# Shaping a minibinder against a DUF1830 protein

The target is a DUF1830 domain-containing protein from the Terrabacteria group of bacteria, and the sequence used here may be just one domain of it.

Target sequence: MKLNVFNQLIVFLQKLEGQEISYSLARHRNEAVMVTVAVPGERWEIEFLSDGTVEVEKFISNGEILGESALSELLSEYREPEYLAVR

The starting design, a helical minibinder of 92 residues: DEFLAEAIEELAIAVEENDDEEEIDEVLSRILFEGVLELVEEASKSGESHITASDIKEVFEEFKEEVKKQFDPEDYEIIMKIMDEILKEMNQ

Predicted starting complex, target first:
């Protein structure tokens, strides 16, 4: 039996729901649906493309829990790329 | 809307030209996925981001009702058989 991209997507979402895993859907590319999944220590970005391709990117936490001072660190990242600071 | 009209026309061509259900399956599968793309894009524009498998299934059921209107009984039965096979894994 040949699986199609619609079936792959829906079956995947139903499995997430059955395991009580939250997800969100977004369209960042014209021919792809992105499923974003956040679980303890990890964030997954799964794209289902209209041509049947599935692309996965996994982001793994380094395990550090930072304090409020990390907010300043985040906002100062503009210092690293000089050409972005011009704007 | 225009997406629905174009989808029905494409499906009608596939049903008329086909000698086997695999070609109709591929056209249907693409149409259904494109419907998901439209649903997600509209939700993004309206600020709604919580689309579930149930929401997608509802749009799918609306498409089935339109197919029932647009096709004669023999073609409708073939289309529904293929759509039910696609949905079979969703109901498991």
């Amino acid at each position: 039996m040949k699986l199609n991209v619609f079936n792959q997507l829906i079956v995947f979402l139903q499995k997430l729901e059955g395991q009580e895993i939250s997800y969100s859907l977004a369209r960042h590319r014209n021919e792809a649906v992105m499923v974003t999944v956040a679980v303890p220590g990890e964030r997954w970005e799964i794209e289902f493309l209209s041509d049947g391709t599935v692309e996965v990117e996994k982001f793994i936490s380094n395990g550090e829990i930072l304090g409020e001072s990390a907010l300043s660190e985040l906002l100062s990242e503009y210092r690293e790329p000089e050409y972005l600071a011009v704007r | 809307d225009e997406f629905l009209a174009e989808a029905i026309e494409e499906l009608a061509i596939a049903v008329e030209e086909n000698d086997d259900e695999e070609e109709i399956d591929e056209v249907l599968s693409r149409i259904l996925f494109e419907g998901v793309l439209e649903l997600v894009e509209e939700a993004s524009k309206s600020g709604e981001s919580h689309i579930t498998a149930s929401d997608i299934k509802e749009v799918f059921e609306e498409f089935k009702e339109e197919v029932k209107k647009q096709f004669d009984p023999e073609d409708y039965e073939i289309i529904m058989k293929i759509m039910d096979e696609i949905l079979k894994e969703m109901n498991q």

The site on the target spans a helix running from V5 to E17, strand residues including L25, A26, V33 and F48, and loop residues such as N4, Y23 and R27. All structures here are computed, and every verdict on binding comes from a predicted interface score, not a measurement. Each variant mutates the binder and is compared with the parent, the best design up to that point.

1. F33G, in helix 2, scores far below the parent. The phenylalanine lies against target V5, F6, V33, F48, L49 and S50, and with glycine the complex can no longer be modelled reliably. Removing the ring probably leaves this largely hydrophobic patch unfilled.

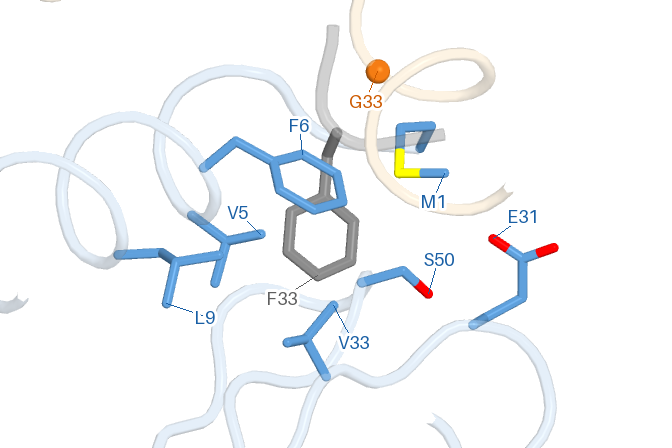
F33G near target V5, F6 and V33, with the old side chain gray, the new residue orange and the target's residues blue. In every panel, a dashed line is a polar contact in that particular model; a bond that most other predictions lack is treated as absent in the text.

2. F33K with the loop mutation S49L is far inferior by the score. Binder S49 only grazed target S24, and the variant has no dependable placement on the target. A charged lysine seems a poor substitute for the ring among nonpolar residues, though S49L may share the blame.

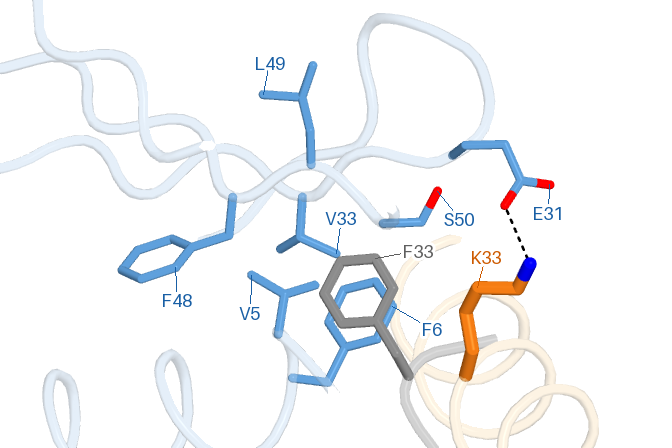
F33K with target V5, F6, V33 and F48.

3. K57L in helix 3 and I86M in helix 4 together score far above the parent and are carried forward. K57 had no lasting contact, whereas leucine meets target I10, a natural hydrophobic partner. I86 touched target F6 and made a backbone hydrogen bond to N7, while methionine rests against N7. Binder F33 also gains target L9. Better nonpolar packing may explain the gain, but neither mutation can be credited alone.

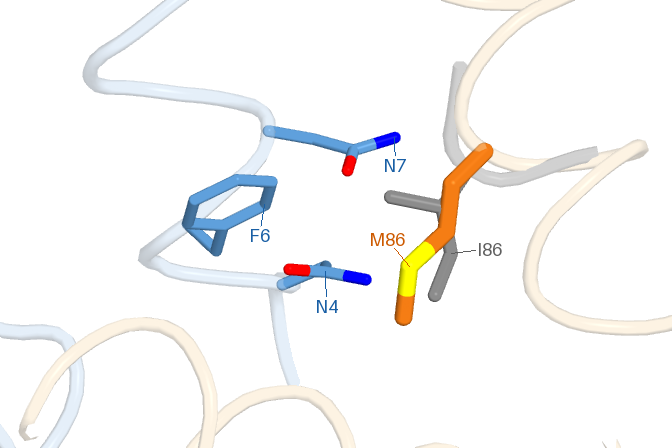
I86M beside target N4, F6 and N7.

4. E89L, in helix 4, is superior by the score and becomes the parent. Glutamate's hydrogen bond to target N7 gives way to leucine packing against L3 and N7. Binder M90 regains a backbone hydrogen bond to target Q14, lost in the previous step, while leaving N7 and V11. Covering L3 may be worth more than the polar contact.

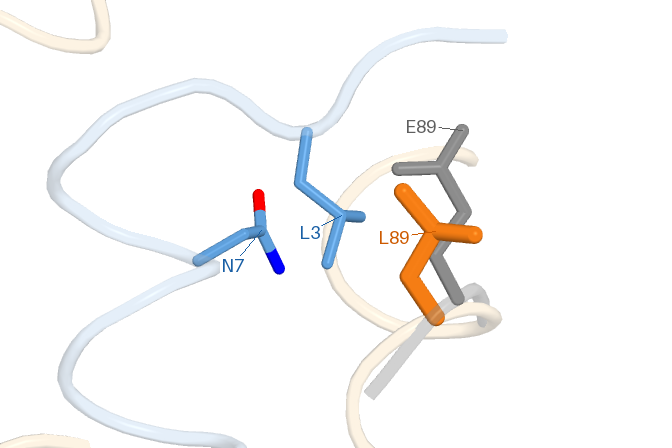
E89L with target L3 and N7.

5. H50N, in the loop before helix 3, scores level with the parent, which stays. Histidine had no consistent partner, and asparagine only brushes target Y23 and S24. The position appears too peripheral for this polar swap to matter.

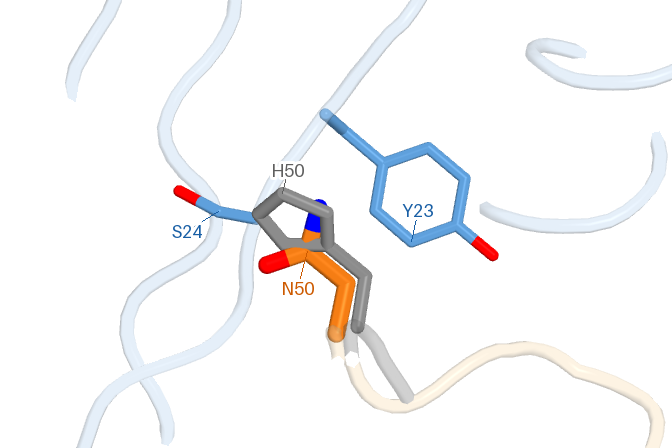
H50N near target Y23 and S24.

6. I51R, in the same loop, leaves the score about where it was and is not kept. Isoleucine sits against target L25, while arginine merely skims Y23 and L25. That hydrophobic contact seems to contribute little.

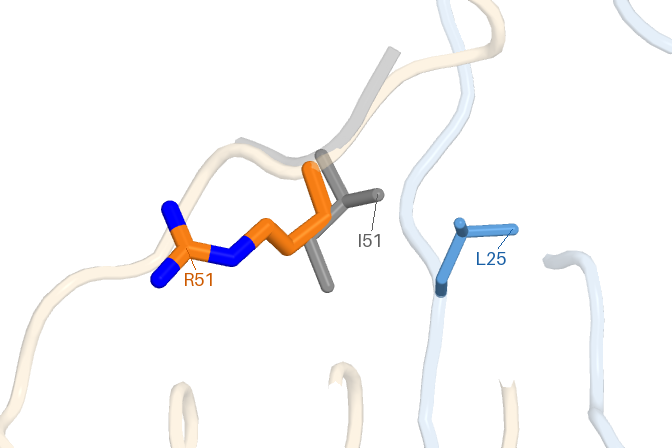
I51R next to target L25.

7. V40I and E41D, both in helix 2, score on a par with the parent and are set aside. Isoleucine retains valine's contacts with target L25 and A26 and trades R27 for V33. Aspartate forms a salt bridge with R27, which glutamate hardly reached, but binder L37 loses its backbone hydrogen bond to R27 and its contact with A32. Gains and losses may cancel.

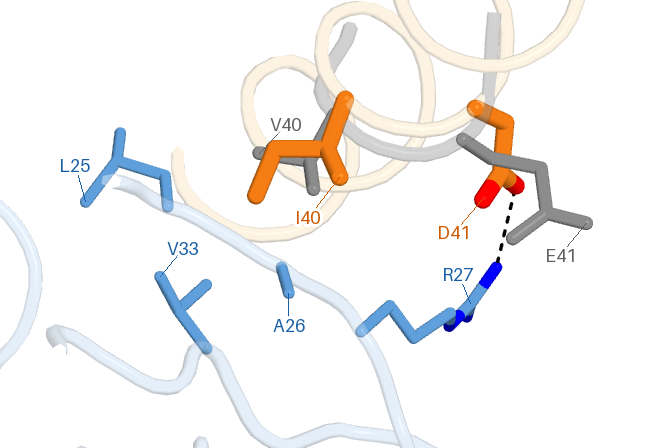
V40I and E41D with target L25, A26, R27 and V33.

8. With M90V, in helix 4, the design scores below the parent. Methionine reaches target F6 and I10 and makes a backbone hydrogen bond to Q14. Valine touches I10 and V11, losing both F6 and the bond. Hydrophobicity alone looks insufficient here, and the longer side chain's reach probably matters.

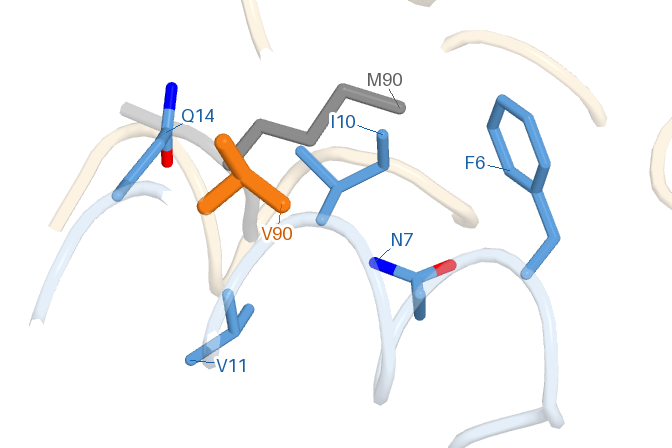
M90V along target F6, I10, V11 and Q14.

9. S29Y, in helix 2, is inferior by the score. Serine lay against target N4, whereas tyrosine presses on V5 and F6 and hydrogen bonds to the backbone of V5 and S50. These contacts come at a price: binder D25 loses its hydrogen bond to target N4, binder V36 leaves F6, and binder F33 shifts from F48 toward F6, E31 and A32. The bulky ring seems to push the helix out of position.

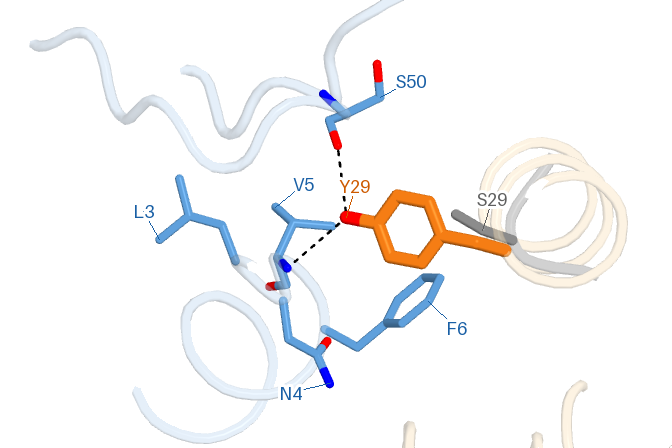
S29Y with target N4, V5, F6 and S50, the old binder overlaid on the new pose.

10. M86E, in helix 4, scores below the parent. In this parent, methionine contacts target F6 and has a backbone hydrogen bond to N7, while glutamate scarcely meets N7. Binder F60 also loses target F6, L89 loses N7, and M90 loses its bond to Q14. A charge beside the aromatic F6 plausibly loosens the surrounding packing.

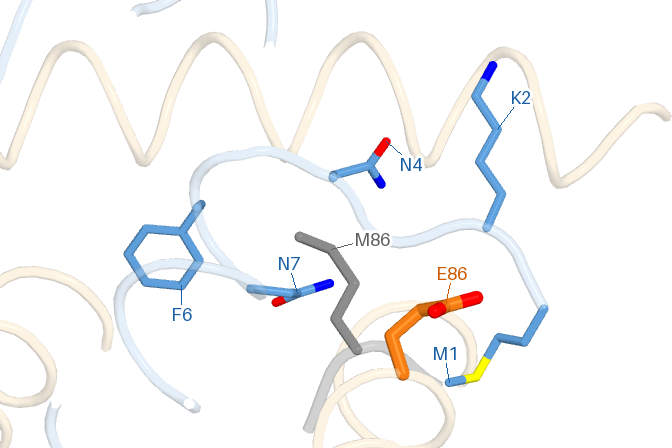
M86E near target N4, F6 and N7.

11. S29G, in helix 2, scores above the parent and takes its place. Serine's packing on target N4 is reduced to glancing contact with N4, V5 and F6. Binder D25 gains a backbone hydrogen bond to N4, although L89 loses N7. Glycine usually destabilizes a helix, but taken with the tyrosine result, this suggests that minimal bulk lets the target sit more snugly.

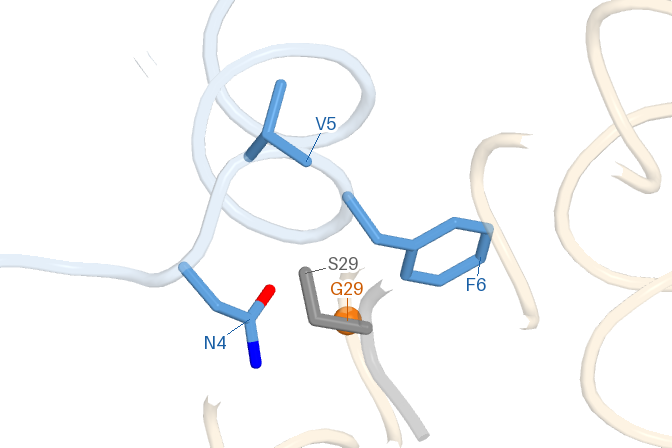
S29G facing target N4, V5 and F6.

12. E26Q, in helix 2, scores about the same as the parent and is not adopted. Glutamate had no persistent contact, and the neutral glutamine settles against target N4. The added contact brings no evident benefit.

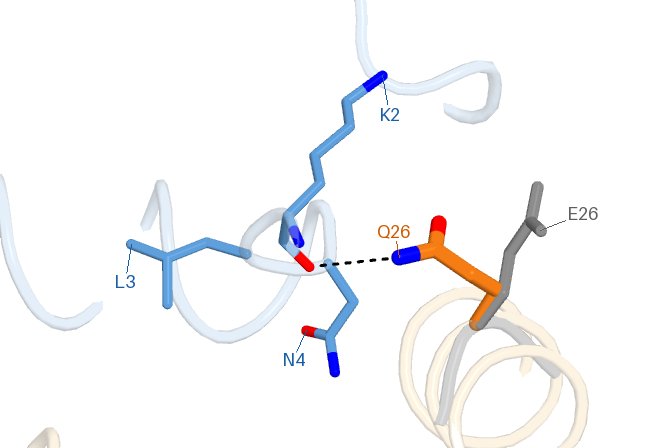
E26Q with target K2, L3 and N4.

13. E26Q paired with E85A, in helix 4, also ties with the parent, which remains. This time glutamine hydrogen bonds to the backbone of target K2 as well as touching N4. Position 85 has no regular partner with either side chain. Neither negative charge appears necessary.

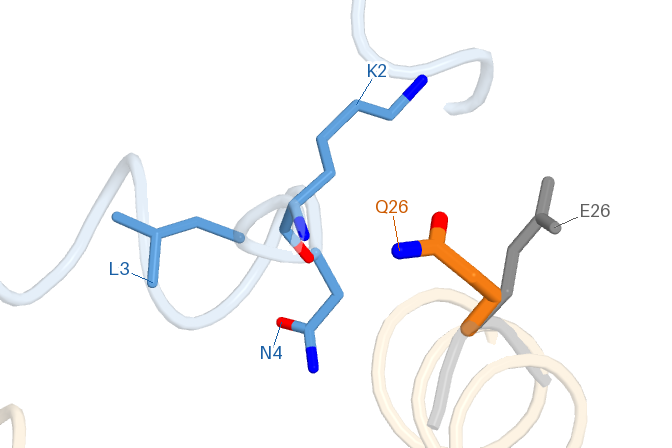
E26Q in the double mutant, beside target K2, L3 and N4.

14. V40K, in helix 2, is far inferior by the score. Valine covers target L25, A26 and R27. Lysine keeps the first two and hydrogen bonds to the L25 backbone, but loses R27, and binder L37 loses its backbone hydrogen bond to that arginine. Partly burying a positive charge near R27 likely costs more than the new bond returns.

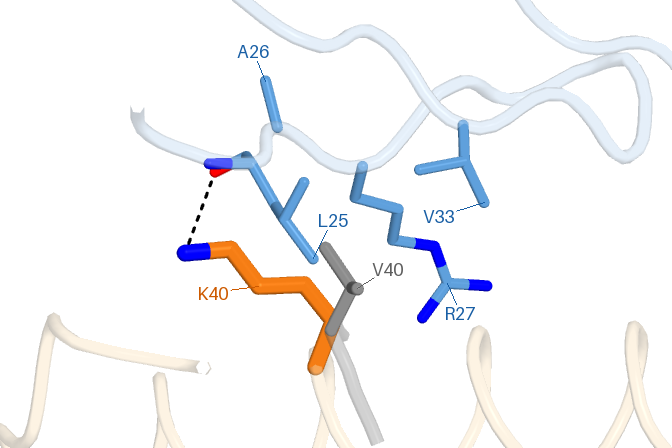
V40K against target L25, A26 and R27.

15. A53W in helix 3, combined with L89S in helix 4, scores far below the parent. Alanine's backbone hydrogen bonds to target E17 and Y23 vanish as tryptophan lies across I10, Q14 and E17. Serine exchanges leucine's contact with target L3 for a hydrogen bond to N7, and binder M90 loses target F6. Crowding at 53, lost hydrophobic cover at 89, or both could be responsible.

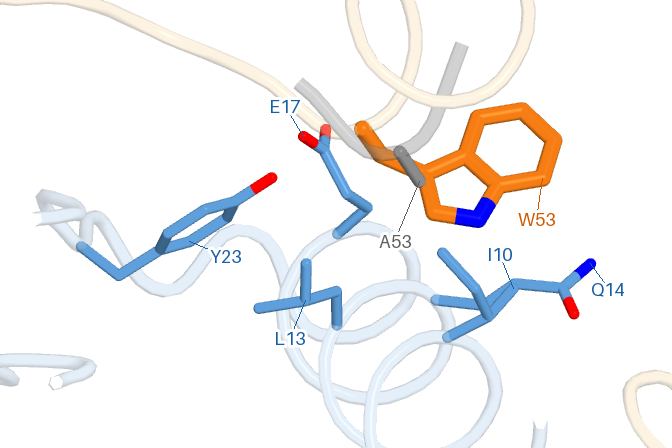
A53W among target I10, Q14, E17 and Y23.

16. For L37I, in helix 2, the score is essentially unchanged, and the parent stands. Leucine touches target R27, E31, A32 and V33 and has a backbone hydrogen bond to R27, while isoleucine keeps only E31. Neighbors may compensate: binder F33 picks up target A32, E41 forms a salt bridge with R27, and M86 meets F6.

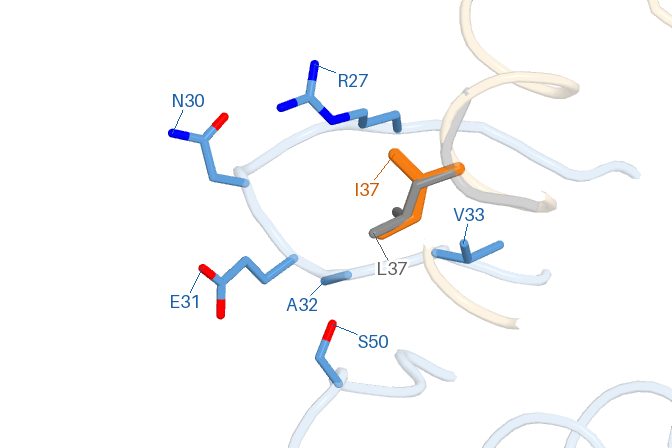
L37I with target R27, E31, A32 and V33.

17. H50E in the loop and A53V in helix 3 score alongside the parent and are not retained. Glutamate loses histidine's faint contact with target Y23. Valine preserves the backbone hydrogen bonds to E17 and Y23 and adds packing on I10, L13, Q14 and E17. A modestly larger side chain seems to fit, though the contacts do not explain why the pair gains nothing.

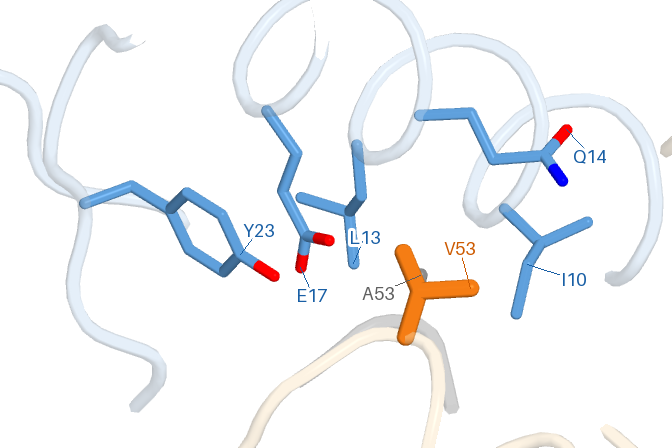
A53V with target I10, L13, Q14, E17 and Y23.

18. D25G, in helix 2, is inferior by the score. Aspartate nestles against target N4 and holds it through side-chain and backbone hydrogen bonds, while glycine makes only passing contact. Losing this polar anchor is the likely cause, perhaps along with a less stable helix.

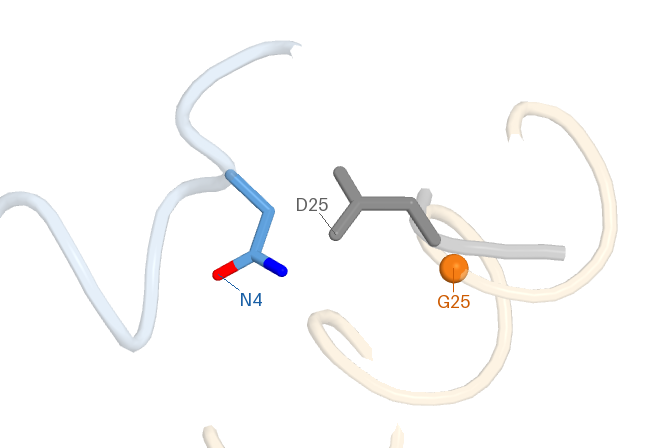
D25G beside target N4.

The best design overall is variant 11, which carries S29G, K57L, I86M and E89L. It scores far above the starting design, and its interface is predicted with confidence.

Final sequence: DEFLAEAIEELAIAVEENDDEEEIDEVLGRILFEGVLELVEEASKSGESHITASDILEVFEEFKEEVKKQFDPEDYEIIMKIMDEMLKLMNQ

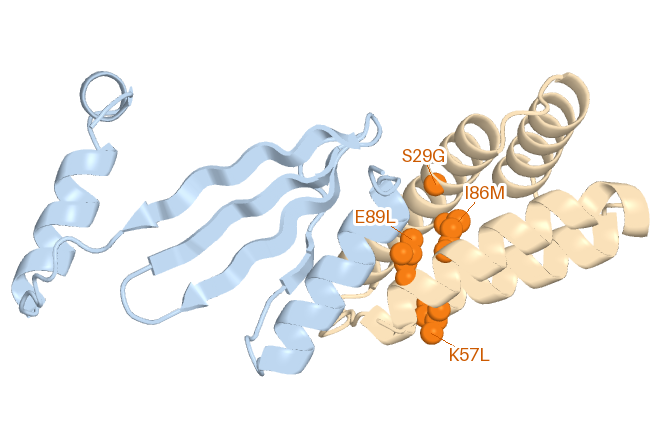
The final complex, with the target pale blue, the binder pale orange and side chains that differ from the start as orange spheres.

The predictions favor a hydrophobic center with polar anchors at its edges. On helix 2, that means a large nonpolar side chain like F33 for the patch around target V5, L9, V33 and F48, leucine or isoleucine at 37, and a branched nonpolar residue at 40 over target L25 and A26. Binder L32, V36, I56 and F60 surround target F6 in the model, though none was varied. Helix 4 does best with methionines at 86 and 90 along the target helix and leucine at 89 against target L3. L57 arrived with M86, but its own contribution is unresolved.

At the edges, the predictions favor D25 to hydrogen bond with target N4, glycine at 29 to leave room, and a small residue at 53 that preserves the backbone bonds to target E17 and Y23. Binder positions 26, 50, 51 and 85 tolerate the changes tried. For predicted binding, avoid stripping the side chain from 25 or 33, adding bulk at 29, shortening 90, or placing lysine at 40 or glutamate at 86. Lysine at 33 and tryptophan at 53 are also suspect, although each was tried only alongside another mutation.